# Reshaping a nanobody against a MATH domain-containing protein

The target is a MATH domain-containing protein from Brassicaceae, or possibly one domain of it.

Target sequence: MGLEFRAKNQHLRTACMNVLLSLIETLCQSPQELSEEDLVEADNALAYMKDAGFKVDWLKKKLEEVK

Starting nanobody, numbered sequentially along the chain: DVQLVESGGGLVQAGGSLRVSCAASGRTDSIYAMGWFRQAPGKEREFVAAIRWRSGSTYYADSVKGRFTISRDSAKNTVYLQMNSLKPEDTAVYYCAAVSRGGFFSLLLGENANYWGQGTQVTVSS

Predicted complex (target, then binder):
């Protein structure tokens, strides 16, 4: 899947990067800290980031492995 | 059941510095992260910074990176925002925000938080 980056809003790009960094930290260091509510919210955030042009399939796969 | 009280706002000249604080009380054991938003007159509220309570990891909006520093004192349930190299466009009401587990990604996306303070005015003169 070739997802081209289309987001032009710098604030949106930074917000999505912050979510990515937070999720990476959690999944790599403390995956047990994620509740089911956190996992649903993470899925929704990843979908939002994908629509904004971020390539997030690798992270979505990693999130599924924690479930 | 979580109350947030900001302090430290004021008037400062461009290029100056100011530190704002936010003390949390009530059910503070439910706090997963805290952060700062700001709202200038006629504009929408925007994300400024957040800190994850347990790890201390920090996150910033592009407009404030390198100038603002968020920190915490977990013994006092207090978060700080050190604002350096202030610009007139930093003029806003600064709101403290806190989230419980499940709200953190909404906080980072700049969308919402579970608890809000009443705000403290920061005015940067040119």
């Amino acid at each position: 899947m070739g997802l081209e980056f289309r987001a032009k809003n710098q604030h949106l790009r930074t917000a999505c990067m912050n979510v990515l960094l937070s999720l990476i930290e959690t999944l790599c260091q403390s995956p047990q800290e994620l509740s089911e509510e956190d996992l649903v919210e993470a899925d929704n955030a990843l979908a939002y980031m994908k629509d904004a042009g971020f390539k997030v399939d690798w992270l979505k796969k990693k999130l599924e492995e924690v479930k | 059941d979580v109350q947030l009280v900001e302090s430290g706002g004021g008037l400062v000249q461009a290029g100056g510095s100011l530190r704002v604080s936010c003390a949390a009380s009530g059910r503070t054991d439910s706090i997963y992260a805290m952060g700062w938003f700001r709202q200038a007159p006629g504009k929408e509220r925007e994300f400024v910074a957040a800190i994850r309570w347990r790890s201390g990891s920090t996150y910033y909006a592009d407009s404030v990176k390198g100038r603002f520093t968020i920190s915490r004192d977990s013994a006092k349930n207090t978060v700080y925002l050190q604002m350096n190299s202030l610009k007139p466009e930093d003029t806003a009401v600064y709101y403290c925000a806190a989230v419980s587990r499940g709200g953190f990604f909404s906080l980072l996306l700049g969308e919402n938080a579970n608890y809000w303070g009443q705000g403290t005015q920061v005015t940067v003169s040119s």

Every structure and binding effect here is computed, and none has been measured.

## The CDR2 arginines

Q: In trial 1, how does predicted affinity respond to the binder change Arg54→His?

A: It holds steady, and the starting design remains the current lead. Arg54 lies against target Glu33 and forms a salt bridge with it, while the shorter histidine makes no lasting contact. Binder Arg52 gains a hydrogen bond to the backbone of target Ser22, which may offset the loss.

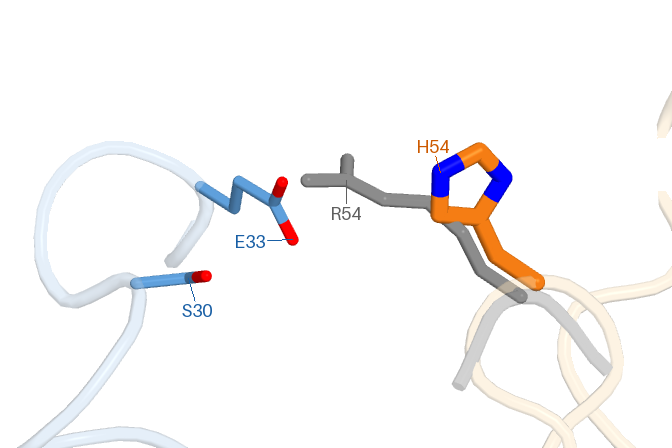
Arg54→His near target Ser30 and Glu33, with the old side chain gray, the new one orange and target residues blue, as in all close-ups. Here and below, any dashes link polar atoms that lie close in one sampled model; the text goes by what most predictions agree on, which may be fewer bonds.

Q: If trial 2 swaps in Arg52→Tyr, does the binder hold on any differently?

A: Yes, its predicted hold weakens, so the change is dropped. Arg52 hydrogen-bonds to target Thr26. With tyrosine, the complex cannot be modelled confidently, so any structural explanation is uncertain.

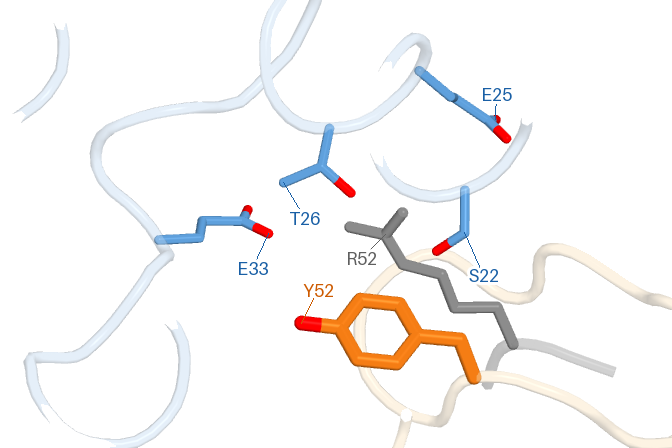
Arg52→Tyr with target Ser22, Glu25, Thr26 and Glu33.

Q: Does Arg54→Asn, in trial 3, improve, impair or maintain binding?

A: It is expected to maintain binding, and the current lead stays. The neutral asparagine gives up the salt bridge to target Glu33, and binder Arg52 again reaches the backbone of target Ser22.

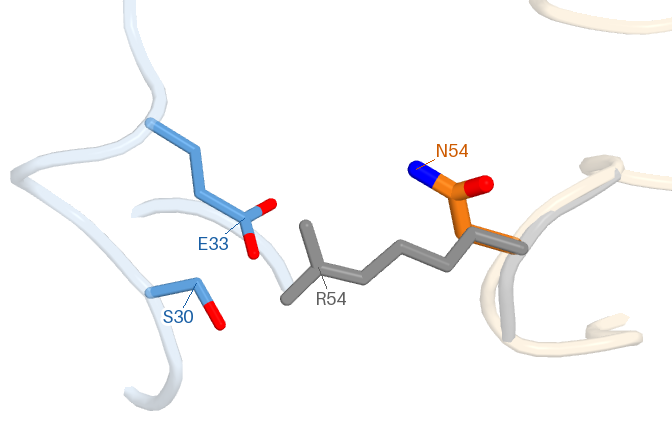
Arg54→Asn with target Ser30 and Glu33.

Q: What happens to predicted affinity with Arg54→Thr in trial 4?

A: It stays about level, and the change is not kept. Threonine makes no stable target contact, and the same Arg52 bond appears. With histidine, asparagine and threonine all tolerated, this salt bridge seems dispensable, perhaps because water competes well for exposed charges.

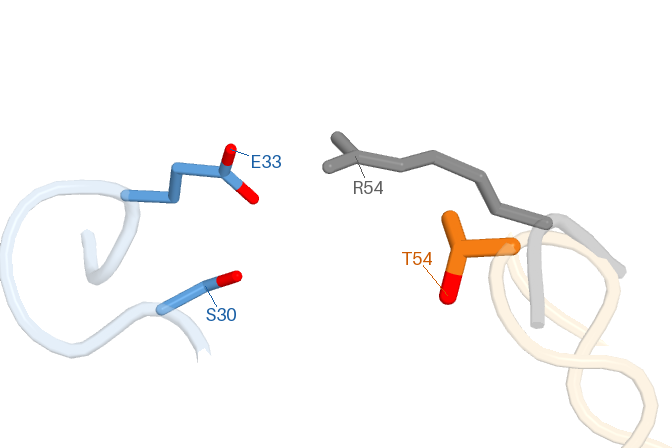
Arg54→Thr with target Ser30 and Glu33.

## Along the target's helices

Q: With Glu111→Phe swapped into CDR3 for trial 5, is the grip any different?

A: Yes, the binder is predicted to hold on better, and this becomes the current lead. Glu111 only grazes target Tyr48, whereas phenylalanine rests against it. An aromatic ring probably suits that neighbor better than a carboxylate, which is costly to pull out of water.

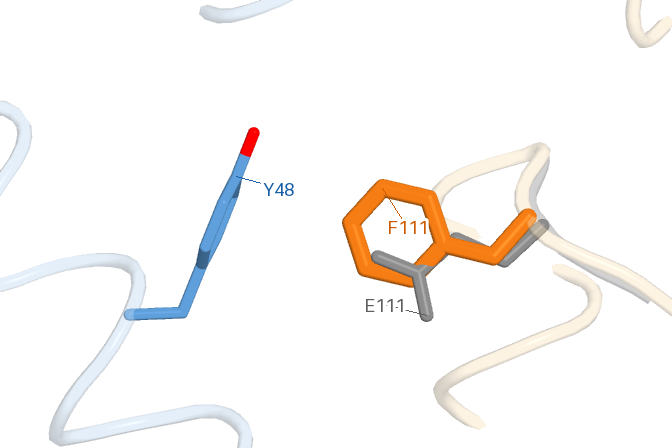
Glu111→Phe beside target Tyr48.

Q: Would Tyr59→Ser in CDR2, trial 6, help binding, hurt it or leave it alone?

A: It is predicted to hurt, and tyrosine stays. Tyr59 covers target Asn18 and Ser22 and hydrogen-bonds to target Glu25. Serine bonds only to Ser22, and the binder shifts. Binder Arg52, Ser57 and Tyr60 lose hydrogen bonds, while binder Tyr32, Glu44 and Phe47 find new contacts. The large ring may help set how the nanobody sits.

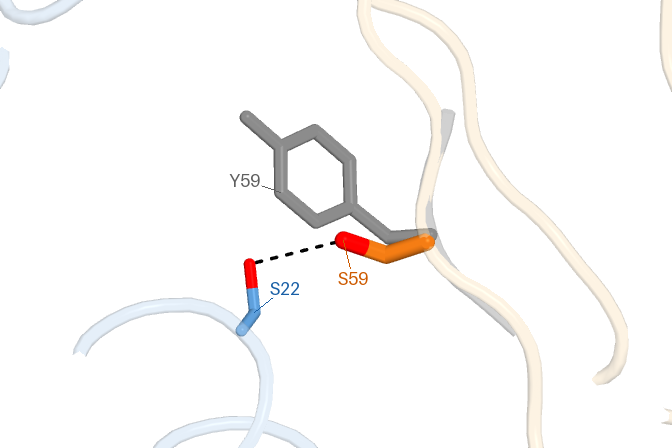
Tyr59→Ser near target Ser22, with the old binder laid onto the new pose.

Q: How does Arg52→Ile affect predicted affinity in trial 7?

A: It holds steady, and the current lead is unchanged. Isoleucine cannot replace the hydrogen bond to target Thr26. In CDR3, Arg101, Gly102 and Gly103 also lose hydrogen bonds to target Glu33, Asp38 and Glu41, respectively. The contacts do not explain why these losses cost so little.

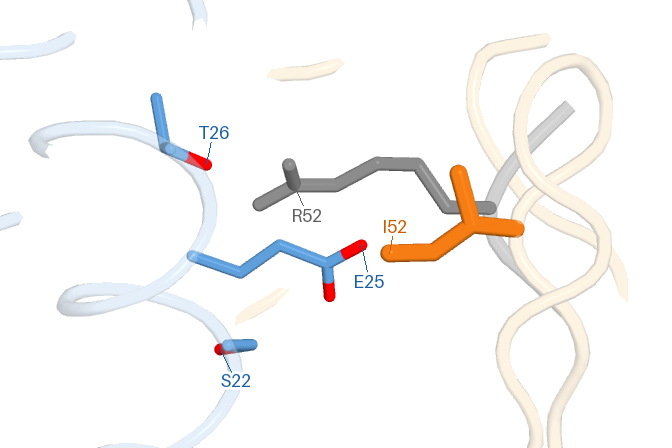
Arg52→Ile with target Ser22, Glu25 and Thr26.

## CDR3 against the target's acidic stretch

Q: If trial 8 brings in Gly102→Glu, does the binder's hold change?

A: Yes, the modelled hold loosens, so glycine stays. The Gly102 backbone hydrogen-bonds to target Asp38, while glutamate merely brushes target Glu37 and Glu41. Binder residues 103 to 105 lose their backbone bonds to Glu41, though binder Ser55 gains a bond to target Glu25. Charge repulsion could be responsible, as could the loss of glycine's flexibility.

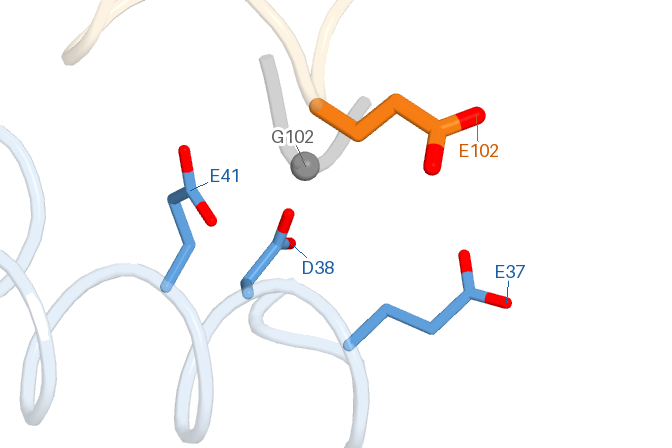
Gly102→Glu among target Glu37, Asp38 and Glu41.

Q: Is Phe105→Tyr, in trial 9, likely to improve, impair or maintain binding?

A: It is predicted to improve binding and joins Phe111 in the current lead. Both rings nestle against target Val19, Leu23, Glu41, Ala42 and Ala45, with the same backbone bond to Glu41. Binder Asp62 loses a hydrogen bond to target Thr14. The added hydroxyl has no evident partner, so the contacts leave the gain unexplained.

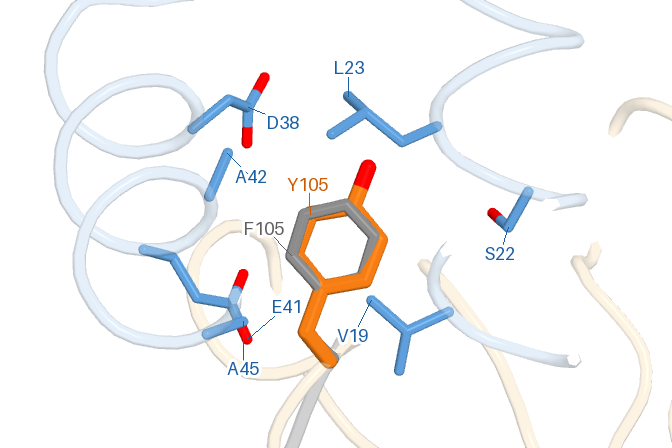
Phe105→Tyr with target Val19, Ser22, Leu23, Asp38, Glu41, Ala42 and Ala45.

Q: What does Ser106→Thr do to predicted affinity in trial 10?

A: It rises, and the change is carried forward. In the current lead, Ser106 bonds to target Glu41 only through its backbone, and threonine adds a side-chain hydrogen bond. Its branched shape may hold the hydroxyl toward the carboxylate. Nearby, binder Leu109 takes over from Tyr105 in contacting target Ala45.

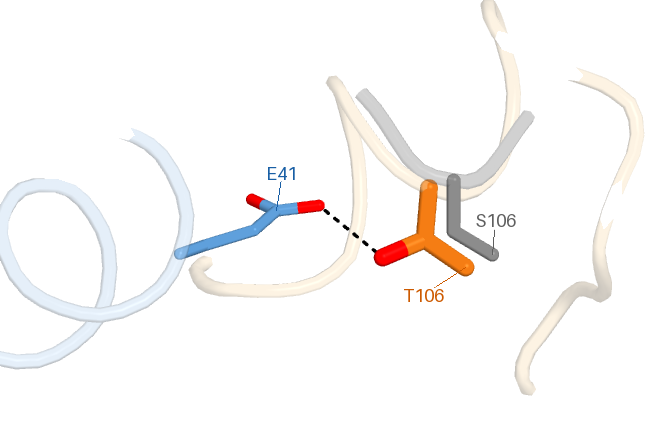
Ser106→Thr beside target Glu41.

## The CDR2 side of the interface

Q: If trial 11 swaps Arg52→Ile into the lead as it now stands, does the hold differ?

A: Yes, it is predicted to weaken, and arginine stays. Arg52 now forms a salt bridge with target Glu33 as well as its bond to target Thr26, and isoleucine supplies neither. That extra role may be why a change tolerated in trial 7 is costly here.

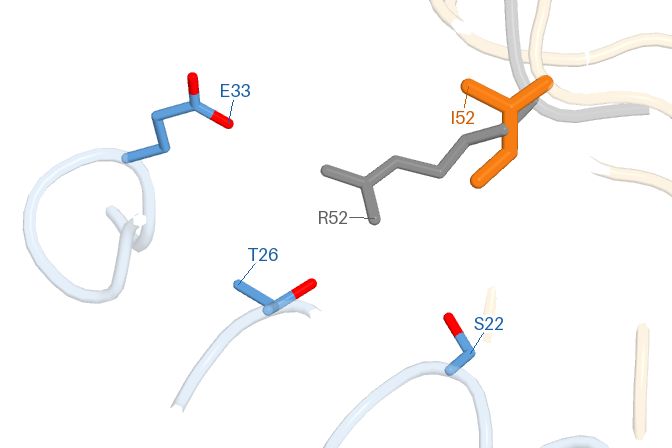
Arg52→Ile with target Ser22, Thr26 and Glu33.

Q: Should Tyr59→Leu, in trial 12, strengthen, weaken or preserve binding?

A: It is expected to weaken binding sharply and is discarded. Tyrosine lies across target Asn18 and Ser22, which leucine hardly reaches. Binder Tyr60 loses its backbone bond to Asn18, and binder Asp62 comes away from target Thr14. Since serine also falls short, the position seems to need a broad ring.

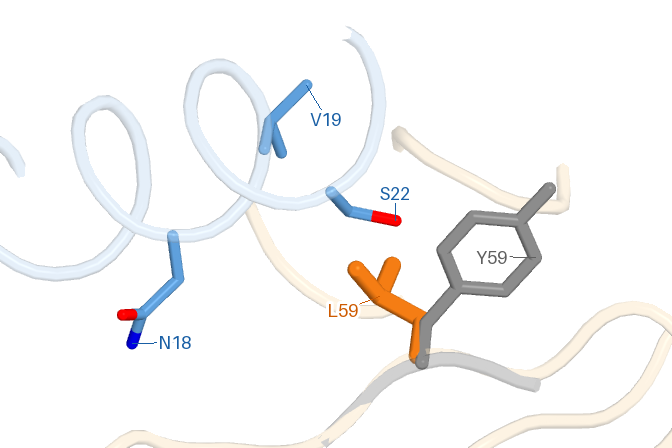
Tyr59→Leu with target Asn18, Val19 and Ser22, the old binder laid onto the new pose.

## CDR3 positions 101, 108 and 109

Q: How does predicted affinity move with Arg101→His in trial 13?

A: It rises, making this the current lead. Arg101 forms a salt bridge with target Asp38 and bonds to the backbone of target Glu33. Histidine instead settles against target Ser35 and Asp38 and hydrogen-bonds to the latter. The close fit of a compact ring may outweigh the charge on a long, flexible side chain.

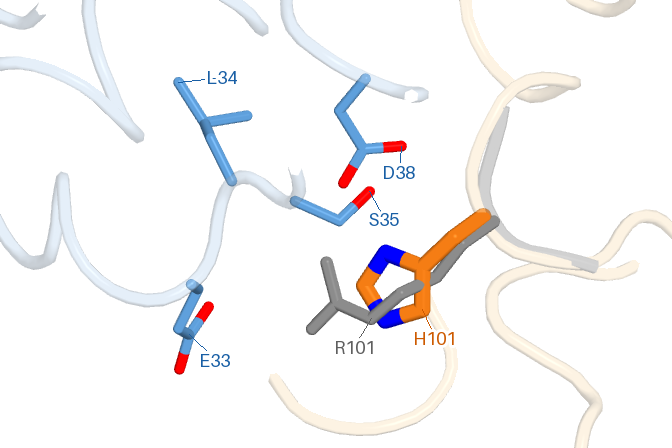
Arg101→His with target Glu33, Leu34, Ser35 and Asp38.

Q: With Leu108→Tyr swapped in for trial 14, does the binder grip differently?

A: Yes, its predicted grip is far weaker, so leucine stays. Leu108 sits against target Asn18 and Val19. The tyrosine variant yields no reliable binding arrangement, so crowding by the larger ring is only a guess.

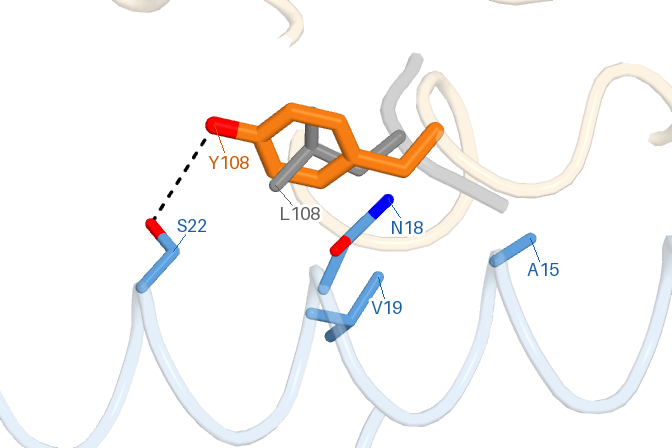
Leu108→Tyr with target Ala15, Asn18, Val19 and Ser22.

Q: Does Leu109→Tyr, in trial 15, improve, impair or maintain binding?

A: It is predicted to impair binding severely and is set aside. Leu109 fits among target Ala15, Cys16, Val19, Ala45 and Tyr48. Tyrosine keeps these neighbors except Cys16, and binder Asp62 stops resting on target Gln10. Such modest losses hardly explain the drop, though a flat ring with a polar tip may fit this nonpolar site poorly.

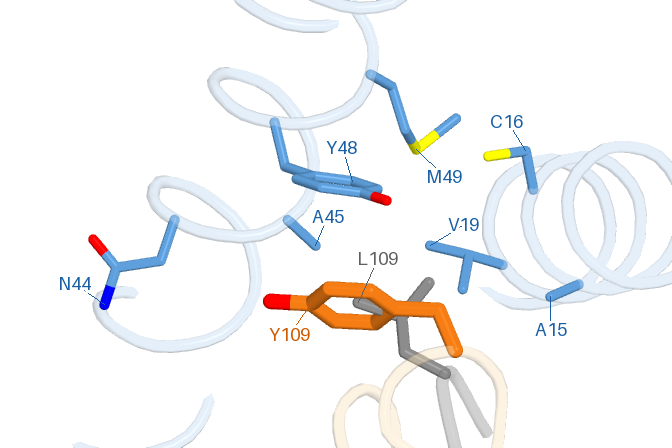
Leu109→Tyr with target Ala15, Cys16, Val19, Asn44, Ala45, Tyr48 and Met49.

Q: What becomes of predicted affinity with Leu108→Gln in trial 16?

A: It falls steeply, and the current lead stands. Glutamine is near leucine in size but polar, and no dependable model of the complex emerges. Together with the tyrosine result, this suggests that covering target Asn18 and Val19 calls for a medium-sized, nonpolar side chain.

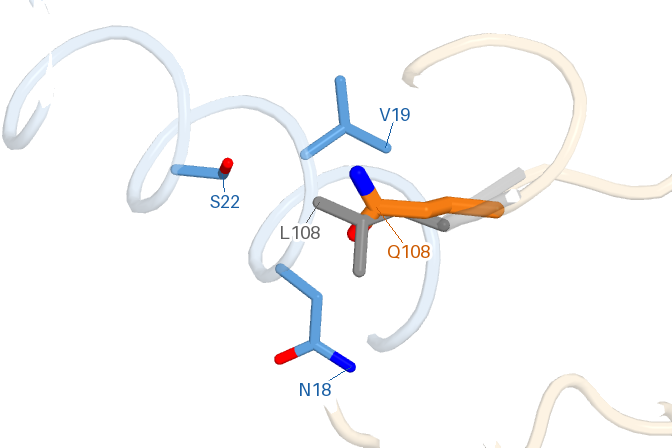
Leu108→Gln with target Asn18, Val19 and Ser22.

Q: If trial 17 swaps in Leu109→Val, does the binder hold on any differently?

A: Yes, the computed hold is much weaker, and leucine is retained. Of leucine's target neighbors, the shorter valine reaches only Ala15, and binder Asp62 again leaves target Gln10. With both smaller and larger replacements faring badly, shape appears to matter as well as hydrophobicity.

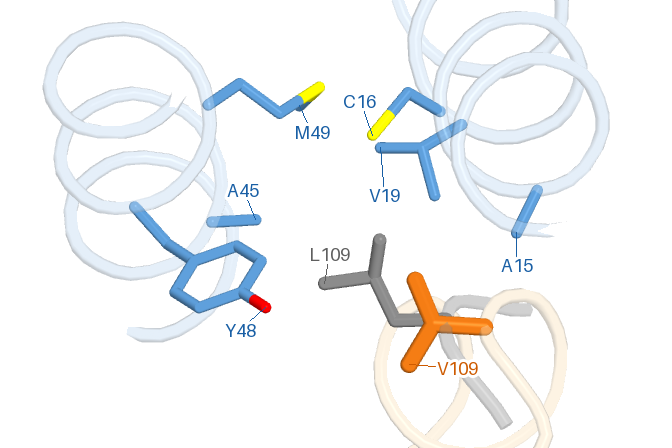
Leu109→Val with target Ala15, Cys16, Val19, Ala45, Tyr48 and Met49.

## What the target wants from a binder

The best design overall carries Arg101→His, Phe105→Tyr, Ser106→Thr and Glu111→Phe, all in CDR3. It is predicted to bind far better than the starting nanobody, with a confidently modelled interface.

Final sequence: DVQLVESGGGLVQAGGSLRVSCAASGRTDSIYAMGWFRQAPGKEREFVAAIRWRSGSTYYADSVKGRFTISRDSAKNTVYLQMNSLKPEDTAVYYCAAVSHGGFYTLLLGFNANYWGQGTQVTVSS

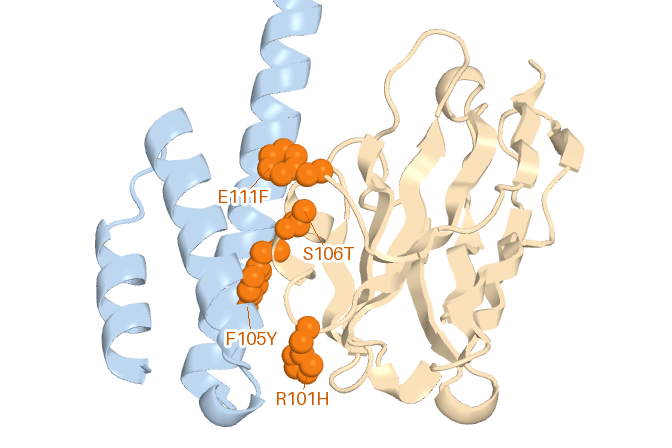
The final complex, with the target pale blue, the binder pale orange and side chains that differ from the start as orange spheres.

On the target's largely nonpolar helical patch, the predictions favor closely fitted binder side chains: tyrosine at 105 over target Val19 and Leu23, leucines at 108 and 109 around Val19, and phenylalanine at 111 against target Tyr48. Against target Asp38 and Glu41, they favor hydrogen-bond donors: the binder's His101, its Thr106 and the backbone between them, with glycine kept at 102.

In CDR2, they favor tyrosine at 59 across target Asn18 and Ser22, and arginine at 52 where it reaches both target Thr26 and Glu33. Position 54 tolerates several smaller polar residues. The predictions argue against an acid at 102, a smaller side chain at 59, and polar, bulkier or shorter substitutes for the leucines at 108 and 109.